Target, an HPt domain-containing protein from Magnetospirillum: MSDDLPIDSEALARAEAALAALSKDYLSWAEADLVALRRALADRDWDGLHRIAHNTKGQAATFGYPLVSILAGRLCFLILTHGQPEPEQWRQAQALVDGIGRVLVGSLTGDGGEAGQQLLAELS

Starting binder, a 121-residue nanobody, numbered sequentially rather than by an antibody scheme: EVQLVESGGGLVQAGGFLRLSCELRGSPISKYRMAWFRQAPGKEREFVAGMLLTGFTWEFVKGRFTISRDNAKSTVYLQMSSLKPEDTAIYFCARAGDGSLSTKAEELEYWGRGTQVTVSS

Structure prediction before any mutation:
Amino acid sequence: MSDDLPIDSEALARAEAALAALSKDYLSWAEADLVALRRALADRDWDGLHRIAHNTKGQAATFGYPLVSILAGRLCFLILTHGQPEPEQWRQAQALVDGIGRVLVGSLTGDGGEAGQQLLAELS
Amino acid sequence: EVQLVESGGGLVQAGGFLRLSCELRGSPISKYRMAWFRQAPGKEREFVAGMLLTGFTWEFVKGRFTISRDNAKSTVYLQMSSLKPEDTAIYFCARAGDGSLSTKAEELEYWGRGTQVTVSS
């Protein structure tokens, strides 16, 4: 009986459509998050930068952008390990935020391919 | 009718410079994500450069190419410098569909016919 299949093909199609729709909304949210991250950098708001980065880290992989999660995670680590940022930490934070922008510009989903891996290595 | 018209391709010596233009007709360029792709013979089409709606830009050819736009002329540009033989390809500009923010090739709705860039050694 085909009705005994482990996965209902109609339900799978609905889930895939719902995920695709959410992924389209994610890019809009991600551009807004990027604006907020860049504003926090301009304002020298270290705590605000952490809050935004933390939210970004938690959302991006779910919507197919694990490179954004990785970069936001590196930014969180930078902030948590340097309570009083010096010019070097601000430069590193700027580079990581710019990296998130590069992922969004290229719509680098998944592992991002060669471009994404080069980006991660550049910013490591 | 939405049309993308590329120009500026041609033959250039290695180390040279070239500026590609892509005029968007039939819609205001400032409302859409625009991107450049290229395709060498026998290769898959690859992303070259793009621009977010917020104006953030990036290029994936190690600091040698720059994307920009002129809203008044409804044109996006690709400034190419330090050209190498491996840059030889057909270059395409593309516009995202209405309401789309993706620059993945399979999700871009409108494509130009492309312009050939040939870099001799």

The site lay mainly on helical surfaces of the target, around residues 27–38 and 101–106, and took in Ser107 in a loop. The binder's CDR2 residues Leu52, Phe56 and Trp58 and its framework Phe47 gathered around target Val105. Binder Arg33 in CDR1 and Thr103 in CDR3 hydrogen-bonded to that valine's backbone, while binder Leu101 rested on target Leu27 and Ser28. All structures and changes in binding described here were computed, not measured.

## Variant 1: Thr54Glu/Ser100Pro

Thr54Glu/Ser100Pro appeared, in the prediction, to improve binding. In CDR2, Thr54 had lain against target Val35, whereas Glu54 met Glu31 and Ala32. In CDR3, Ser100 had lacked a steady partner, but Pro100 packed against target Leu27 and Ser107, perhaps also stiffening the loop. The binder shifted, losing some contacts with target Leu104 and Val105 while its backbone gained hydrogen bonds to Arg38, Val105 and Ser107. Both mutations entered the working design, their contributions unresolved.

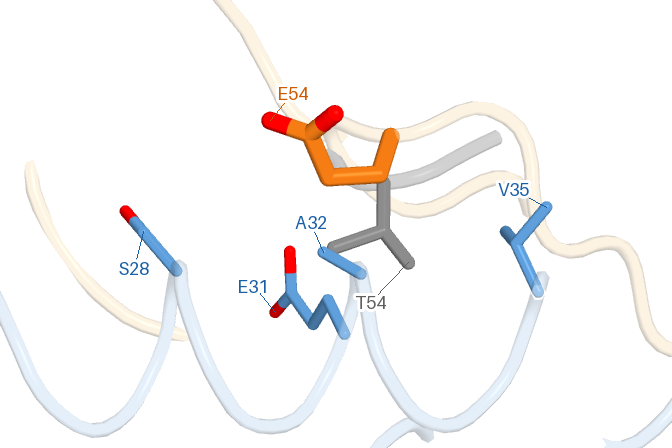
Thr54Glu near target Glu31, Ala32 and Val35, with the old binder laid onto the new pose (old side chain gray, new orange, target residues blue). Dashes in these pictures mark polar contacts in a single prediction; only those that persist from model to model count as bonds in the text.

## Variant 2: Gly99Asn

All told, the Gly99Asn variant was predicted to bind much more weakly. Gly99 in CDR3 had no lasting target contact, and the variant could not be docked reliably. Glycine may have allowed a turn or a close fit that asparagine did not, so it was kept.

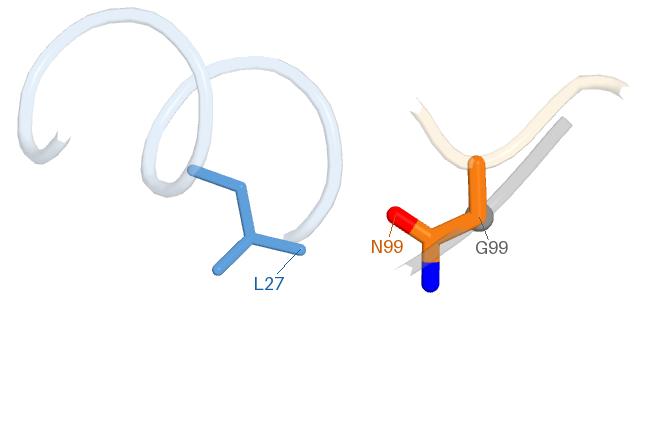
Gly99Asn beside target Leu27.

## Variant 3: Asp98Lys/Thr103Ala

With Asp98Lys/Thr103Ala, the computed affinity fell sharply. In CDR3, Asp98 had made no steady target contact, and Thr103 had packed against target Val105. No dependable pose emerged to distinguish the effect of the charge reversal from that of the smaller side chain, and the variant was dropped.

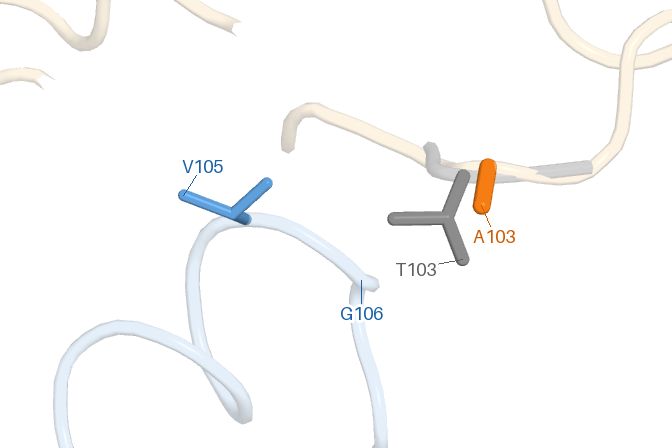
Thr103Ala, overlaid on the earlier pose, with target Val105 and Gly106.

## Variant 4: Glu54Asn/Trp58Tyr

The modelled interaction of the Glu54Asn/Trp58Tyr variant lost much strength against the working design. Glu54 had touched target Glu31 and Ala32, and Trp58 had covered target Asp98 and Arg102. The mutations removed a charge and shrank an aromatic ring, but an uncertain pose left their effects unexplained. Neither was retained.

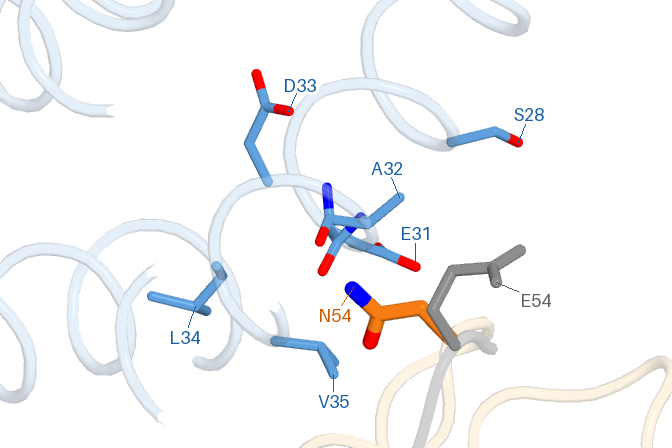
Glu54Asn in the earlier pose, near target Glu31, Ala32 and Val35.

## Variant 5: Trp58Ile/Thr103Ala

Trp58Ile/Thr103Ala appeared to improve predicted binding greatly. Whereas Trp58 had lain on the charged Asp98 and Arg102 of the target, Ile58 settled against Gly101 and Val105, a nonpolar patch suited to an aliphatic side chain. Ala103 preserved threonine's packing on target Val105 and added a hydrogen bond between the two backbones. The pose shifted again, bringing binder Leu52 onto target Leu34 and Val35, and binder Glu54 onto Val35.

This became the working design. Neither mutation could be credited alone, although the result cast suspicion on Asp98Lys in variant 3.

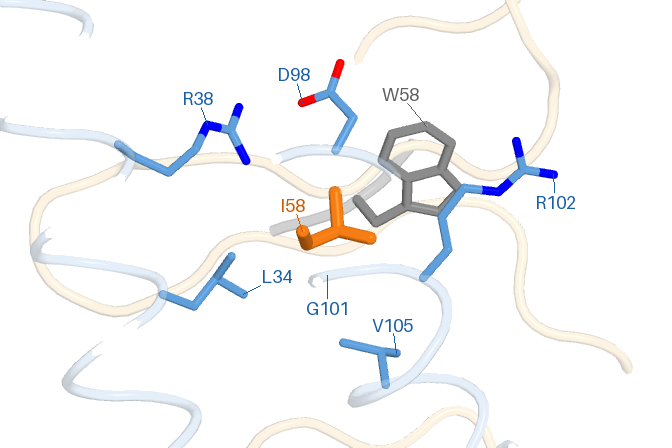
Trp58Ile with target Asp98, Gly101, Arg102 and Val105.

## Variant 6: Glu54Trp/Ser102Trp

Overall, the Glu54Trp/Ser102Trp variant was expected to bind far more weakly. Glu54 had by now formed a salt bridge with target Arg39, and Ser102 in CDR3 grazed target Val105 and Ser107. Tryptophan could not replace that charge and may have crowded either position. The variant had no reliable pose and was set aside.

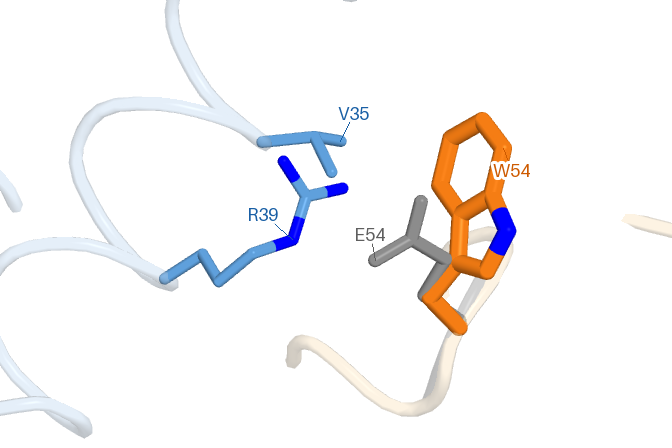
Glu54Trp superposed on the earlier pose, with target Val35 and Arg39.

## Variant 7: Ser102Asn/Ala103Gln

With Ser102Asn/Ala103Gln, predicted affinity dropped steeply. Both mutations enlarged CDR3 side chains where the backbone of Ala103 bonded to that of target Val105. Such a close approach may have left little room for amide groups, though no trustworthy pose was available to show it. Serine and alanine stayed.

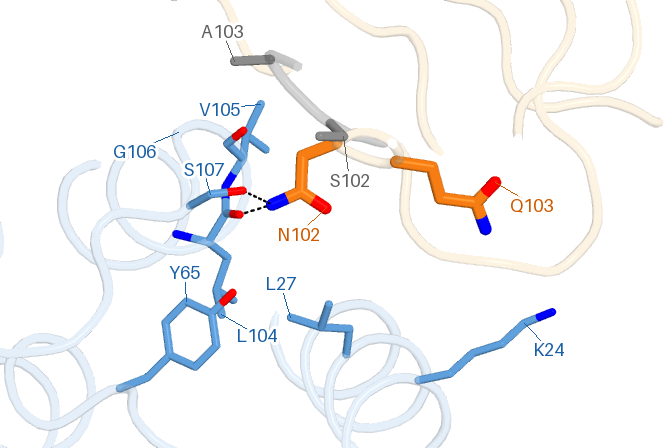
Ser102Asn/Ala103Gln near target Leu104, Val105, Gly106 and Ser107.

## Variant 8: Arg33Ser/Leu101Phe

The computed interaction of the Arg33Ser/Leu101Phe variant was much weaker than that of the working design. Target Glu31 had held binder Arg33 through a salt bridge and binder Leu101 through its backbone. Serine could not supply the charge, and phenylalanine may have displaced the loop. With the pose unresolved, either explanation remained possible, and both mutations were discarded.

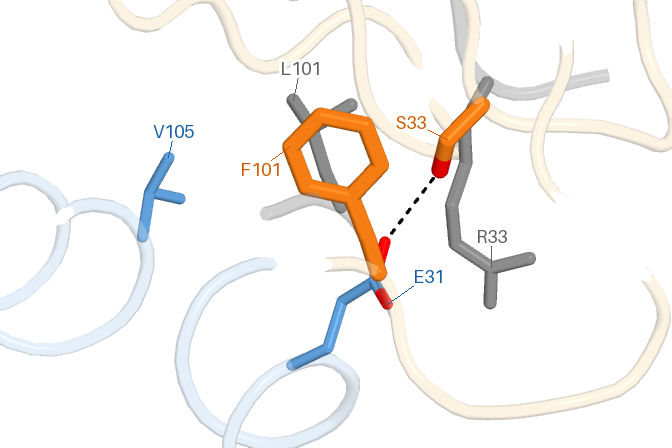
Arg33Ser/Leu101Phe with target Glu31 and Val105.

## Variant 9: Leu53Trp/Ile58Tyr

Leu53Trp/Ile58Tyr appeared to impair modelled binding severely, and was not kept. In CDR2, Leu53 had only brushed target Val35, while Ile58 had fitted against target Gly101 and Val105. No clear pose was found. Tyrosine at 58 had now featured in two weakened variants, but always with a second mutation.

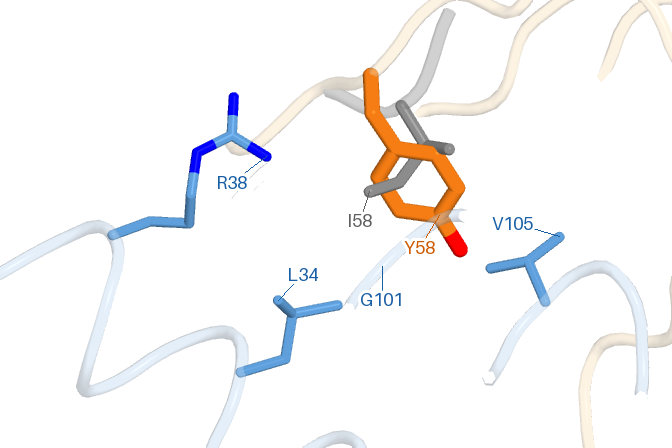
Ile58Tyr placed in the earlier pose, near target Gly101 and Val105.

## Variant 10: Ser102Ile

All told, the Ser102Ile variant was predicted to bind far less well, and it lacked a settled pose. Although Ser102 made only light contact with target Val105 and Ser107, this single mutation showed that the position mattered. A branched side chain may have been too large there, and serine was retained.

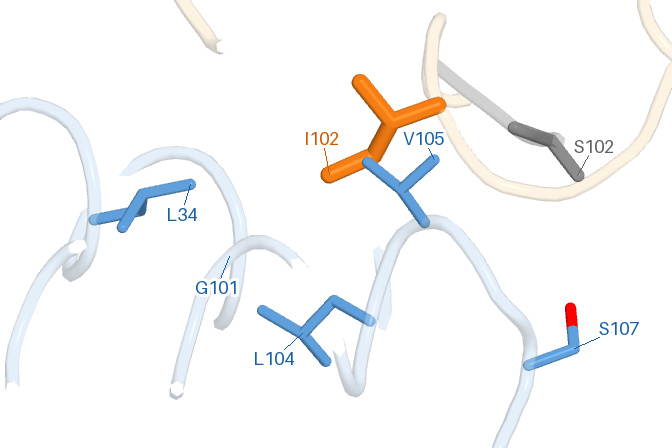
Ser102Ile near target Leu104, Val105 and Ser107.

## Variant 11: Leu52Gln/Leu53Pro

With Leu52Gln/Leu53Pro, the expected affinity fell a long way. Leu52 had packed against target Glu31, Leu34 and Val35, with Leu53 at the edge of Val35. Glutamine brought polarity to a largely hydrophobic contact, and proline may have distorted CDR2. The variant could not be placed with confidence and was abandoned.

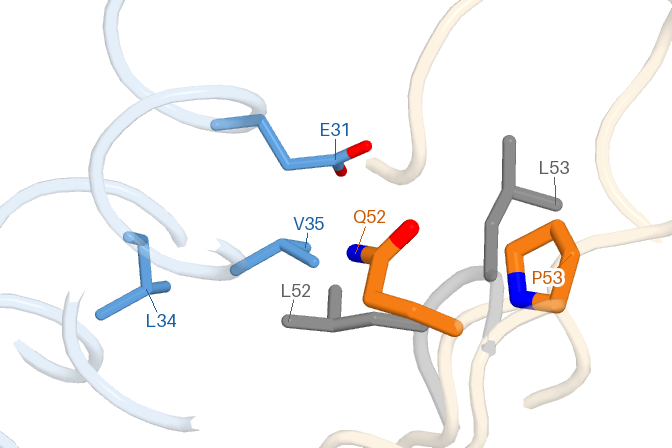
Leu52Gln/Leu53Pro on the earlier pose, with target Glu31, Leu34 and Val35.

## Variant 12: Phe56Leu/Pro100Tyr

The interaction predicted for the Phe56Leu/Pro100Tyr variant lost considerable strength. Phe56 had spanned target Val35, Arg38 and Arg39, whereas Leu56 reached Leu34 but left Arg39. Pro100 had covered target Leu27, Ser28 and Glu31, whereas Tyr100 touched Lys24 and Leu27. Binder Leu52 also left target Leu34 and Val35, and a backbone hydrogen bond to target Glu31 passed from binder Leu101 to Leu53. The original rings presumably fitted this helix better, and both were kept.

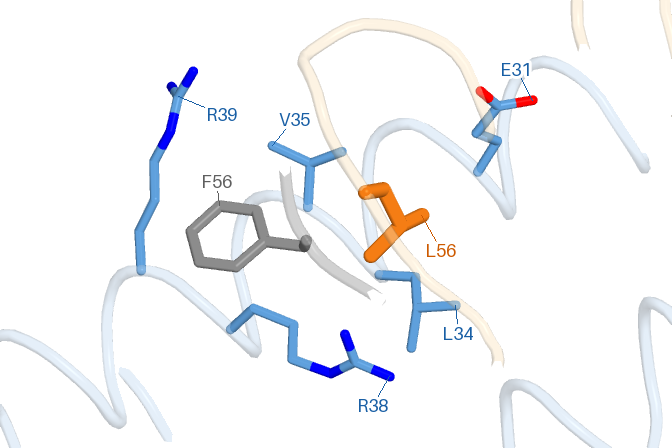
Phe56Leu with target Leu34, Val35, Arg38 and Arg39.

## Variant 13: Phe56Glu/Thr57Tyr

Phe56Glu/Thr57Tyr appeared to weaken predicted binding markedly. Glu56 formed a salt bridge with target Arg38, and Tyr57 kept threonine's backbone bond to that arginine while adding packing and another hydrogen bond. However, position 56 lost target Arg39, and binder Leu52 lost target Leu34. The new polar contacts may not have repaid the loss of the phenyl ring, which can lie flat against arginine side chains. The working design stood.

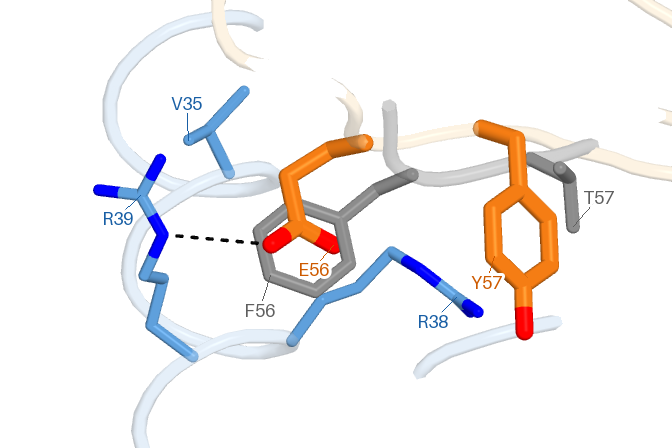
Phe56Glu/Thr57Tyr with target Val35, Arg38 and Arg39.

## Variant 14: Ser102Asp

On the whole, the Ser102Asp variant was computed to bind much more weakly, with no reliable pose, and was dropped. Tryptophan, asparagine, isoleucine and aspartate had now all fared poorly at this position beside target Val105 and Ser107, the last two as single mutations. They differ in chemistry but are all larger than serine, which suggested a limit on size.

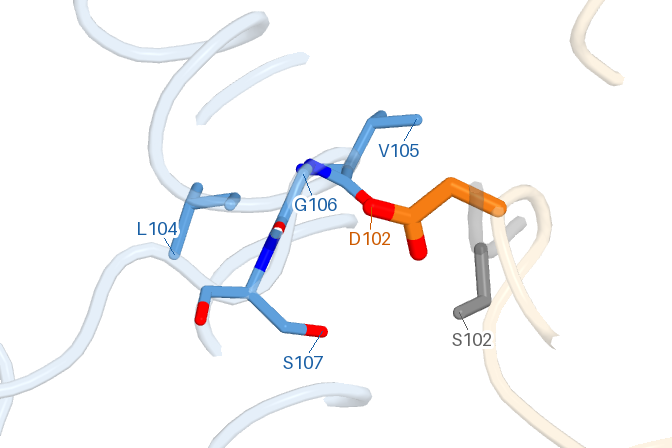
Ser102Asp overlaid on the earlier pose, near target Val105, Gly106 and Ser107.

## Variant 15: Leu108Tyr

With Leu108Tyr, the predicted affinity rose. Neither side chain at this CDR3 position made steady contact with the target. Elsewhere, binder Leu101 gained packing on target Val105, binder Leu52 left target Leu34 and Val35, and the salt bridge from binder Glu54 to target Arg39 disappeared. These contacts did not clearly explain the gain, which may have arisen through the shape of the loop. Tyr108 joined the working design.

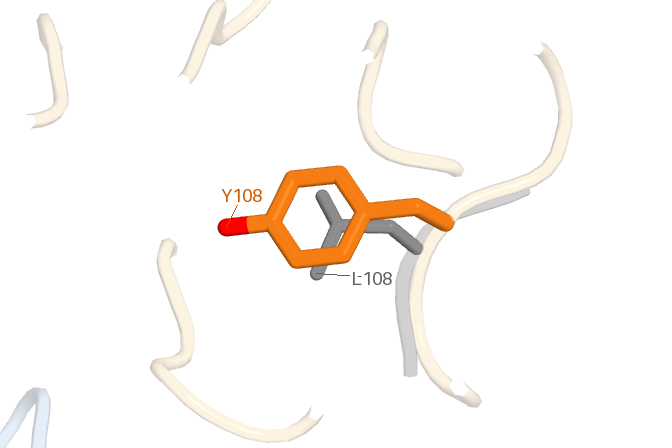
Leu108Tyr, with no target residue close enough to be drawn.

## Variant 16: Glu54Phe

The modelled interaction of the Glu54Phe variant fell well short of the working design's. Glu54 had packed against target Val35, whereas Phe54 lay against Arg39. The salt bridge was already absent, so the likelier costs were the lost valine contact or the removal of a negative charge near the target's arginines. Glutamate remained.

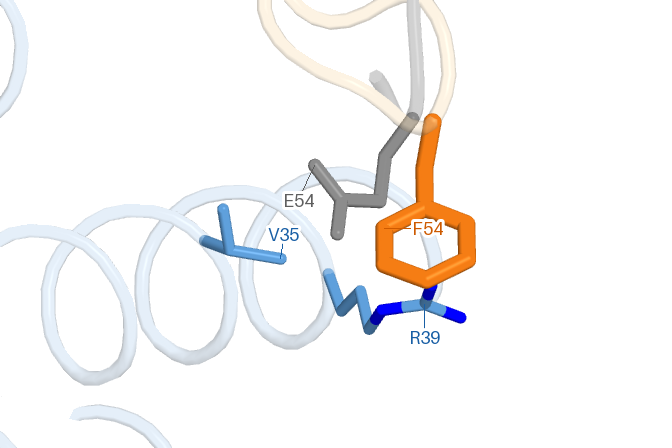
Glu54Phe with target Val35 and Arg39.

## Variant 17: Glu59Ile/Leu101Asp

Glu59Ile/Leu101Asp appeared to impair computed binding heavily. Glu59 in CDR2 had just reached target Arg102, while Leu101 had packed on target Val105 and bonded through its backbone to Glu31. Aspartate would plausibly suit neither that nonpolar neighbor nor that acidic one, but the pose was uncertain and Glu59Ile may have contributed. Neither mutation was carried forward.

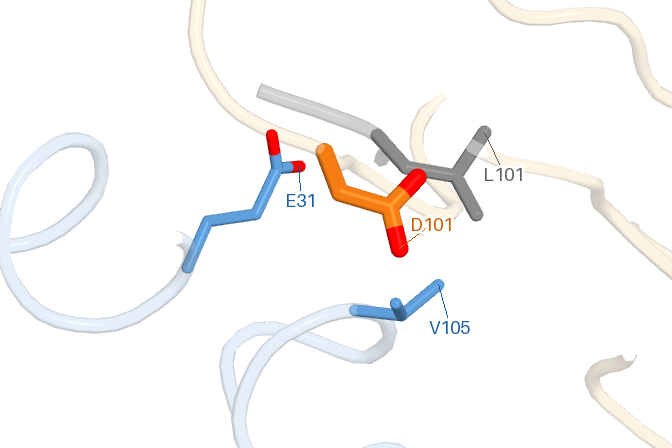
Leu101Asp in the earlier pose, with target Glu31 and Val105.

## Variant 18: Lys104Asn

All told, the Lys104Asn variant was predicted to bind about as well as the working design. Lys104 in CDR3 had skimmed target Ser107, and Asn104 made no steady contact, consistent with a peripheral position. Lysine was left in place.

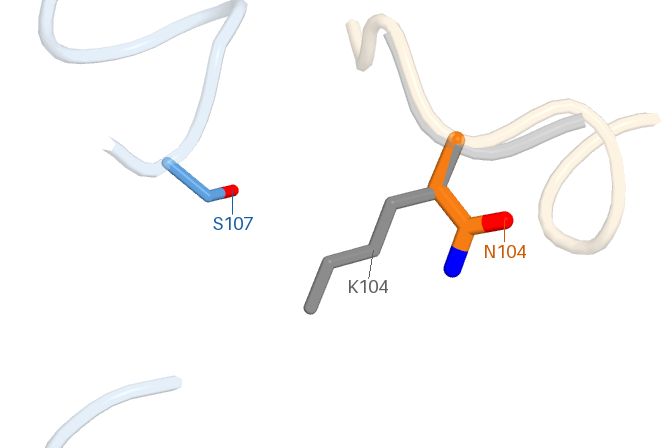
Lys104Asn beside target Ser107.

## The final design and its site

The best design was variant 15, carrying Thr54Glu/Trp58Ile/Ser100Pro/Thr103Ala/Leu108Tyr. It had a confidently modelled interface and was predicted to bind far better than the starting nanobody.

Final sequence: EVQLVESGGGLVQAGGFLRLSCELRGSPISKYRMAWFRQAPGKEREFVAGMLLEGFTIEFVKGRFTISRDNAKSTVYLQMSSLKPEDTAIYFCARAGDGPLSAKAEEYEYWGRGTQVTVSS

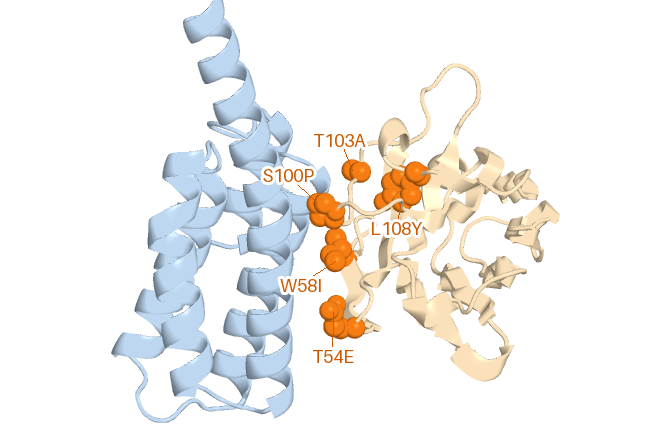
The final complex, with the target pale blue, the binder pale orange and side chains that differ from the start shown as orange spheres.

The predictions favored a binder that surrounded target Val105 with nonpolar side chains, here Phe47, Ile58, Phe60, Leu101 and Ala103, the last also bonding to it backbone to backbone. Target Glu31 was met by a positive charge from binder Arg33, packing from Leu52 and the backbone of Leu101. Target Val35, Arg38 and Arg39 suited an aromatic ring at binder position 56, with Glu54 against the valine and the backbone of Thr57 bonded to Arg38. Binder Pro100 covered target Leu27 and Ser28. Many of these preferences rested on paired mutations and were therefore provisional.

Single mutations gave the clearest guidance: the predictions favored glycine at binder position 99, a side chain as small as serine at 102, glutamate over phenylalanine at 54, and tyrosine over leucine at 108, away from the interface. They argued against adding bulk where CDR3 approached the target and, less directly, against exchanging the hydrophobic residues at 52, 56 and 101 for polar ones.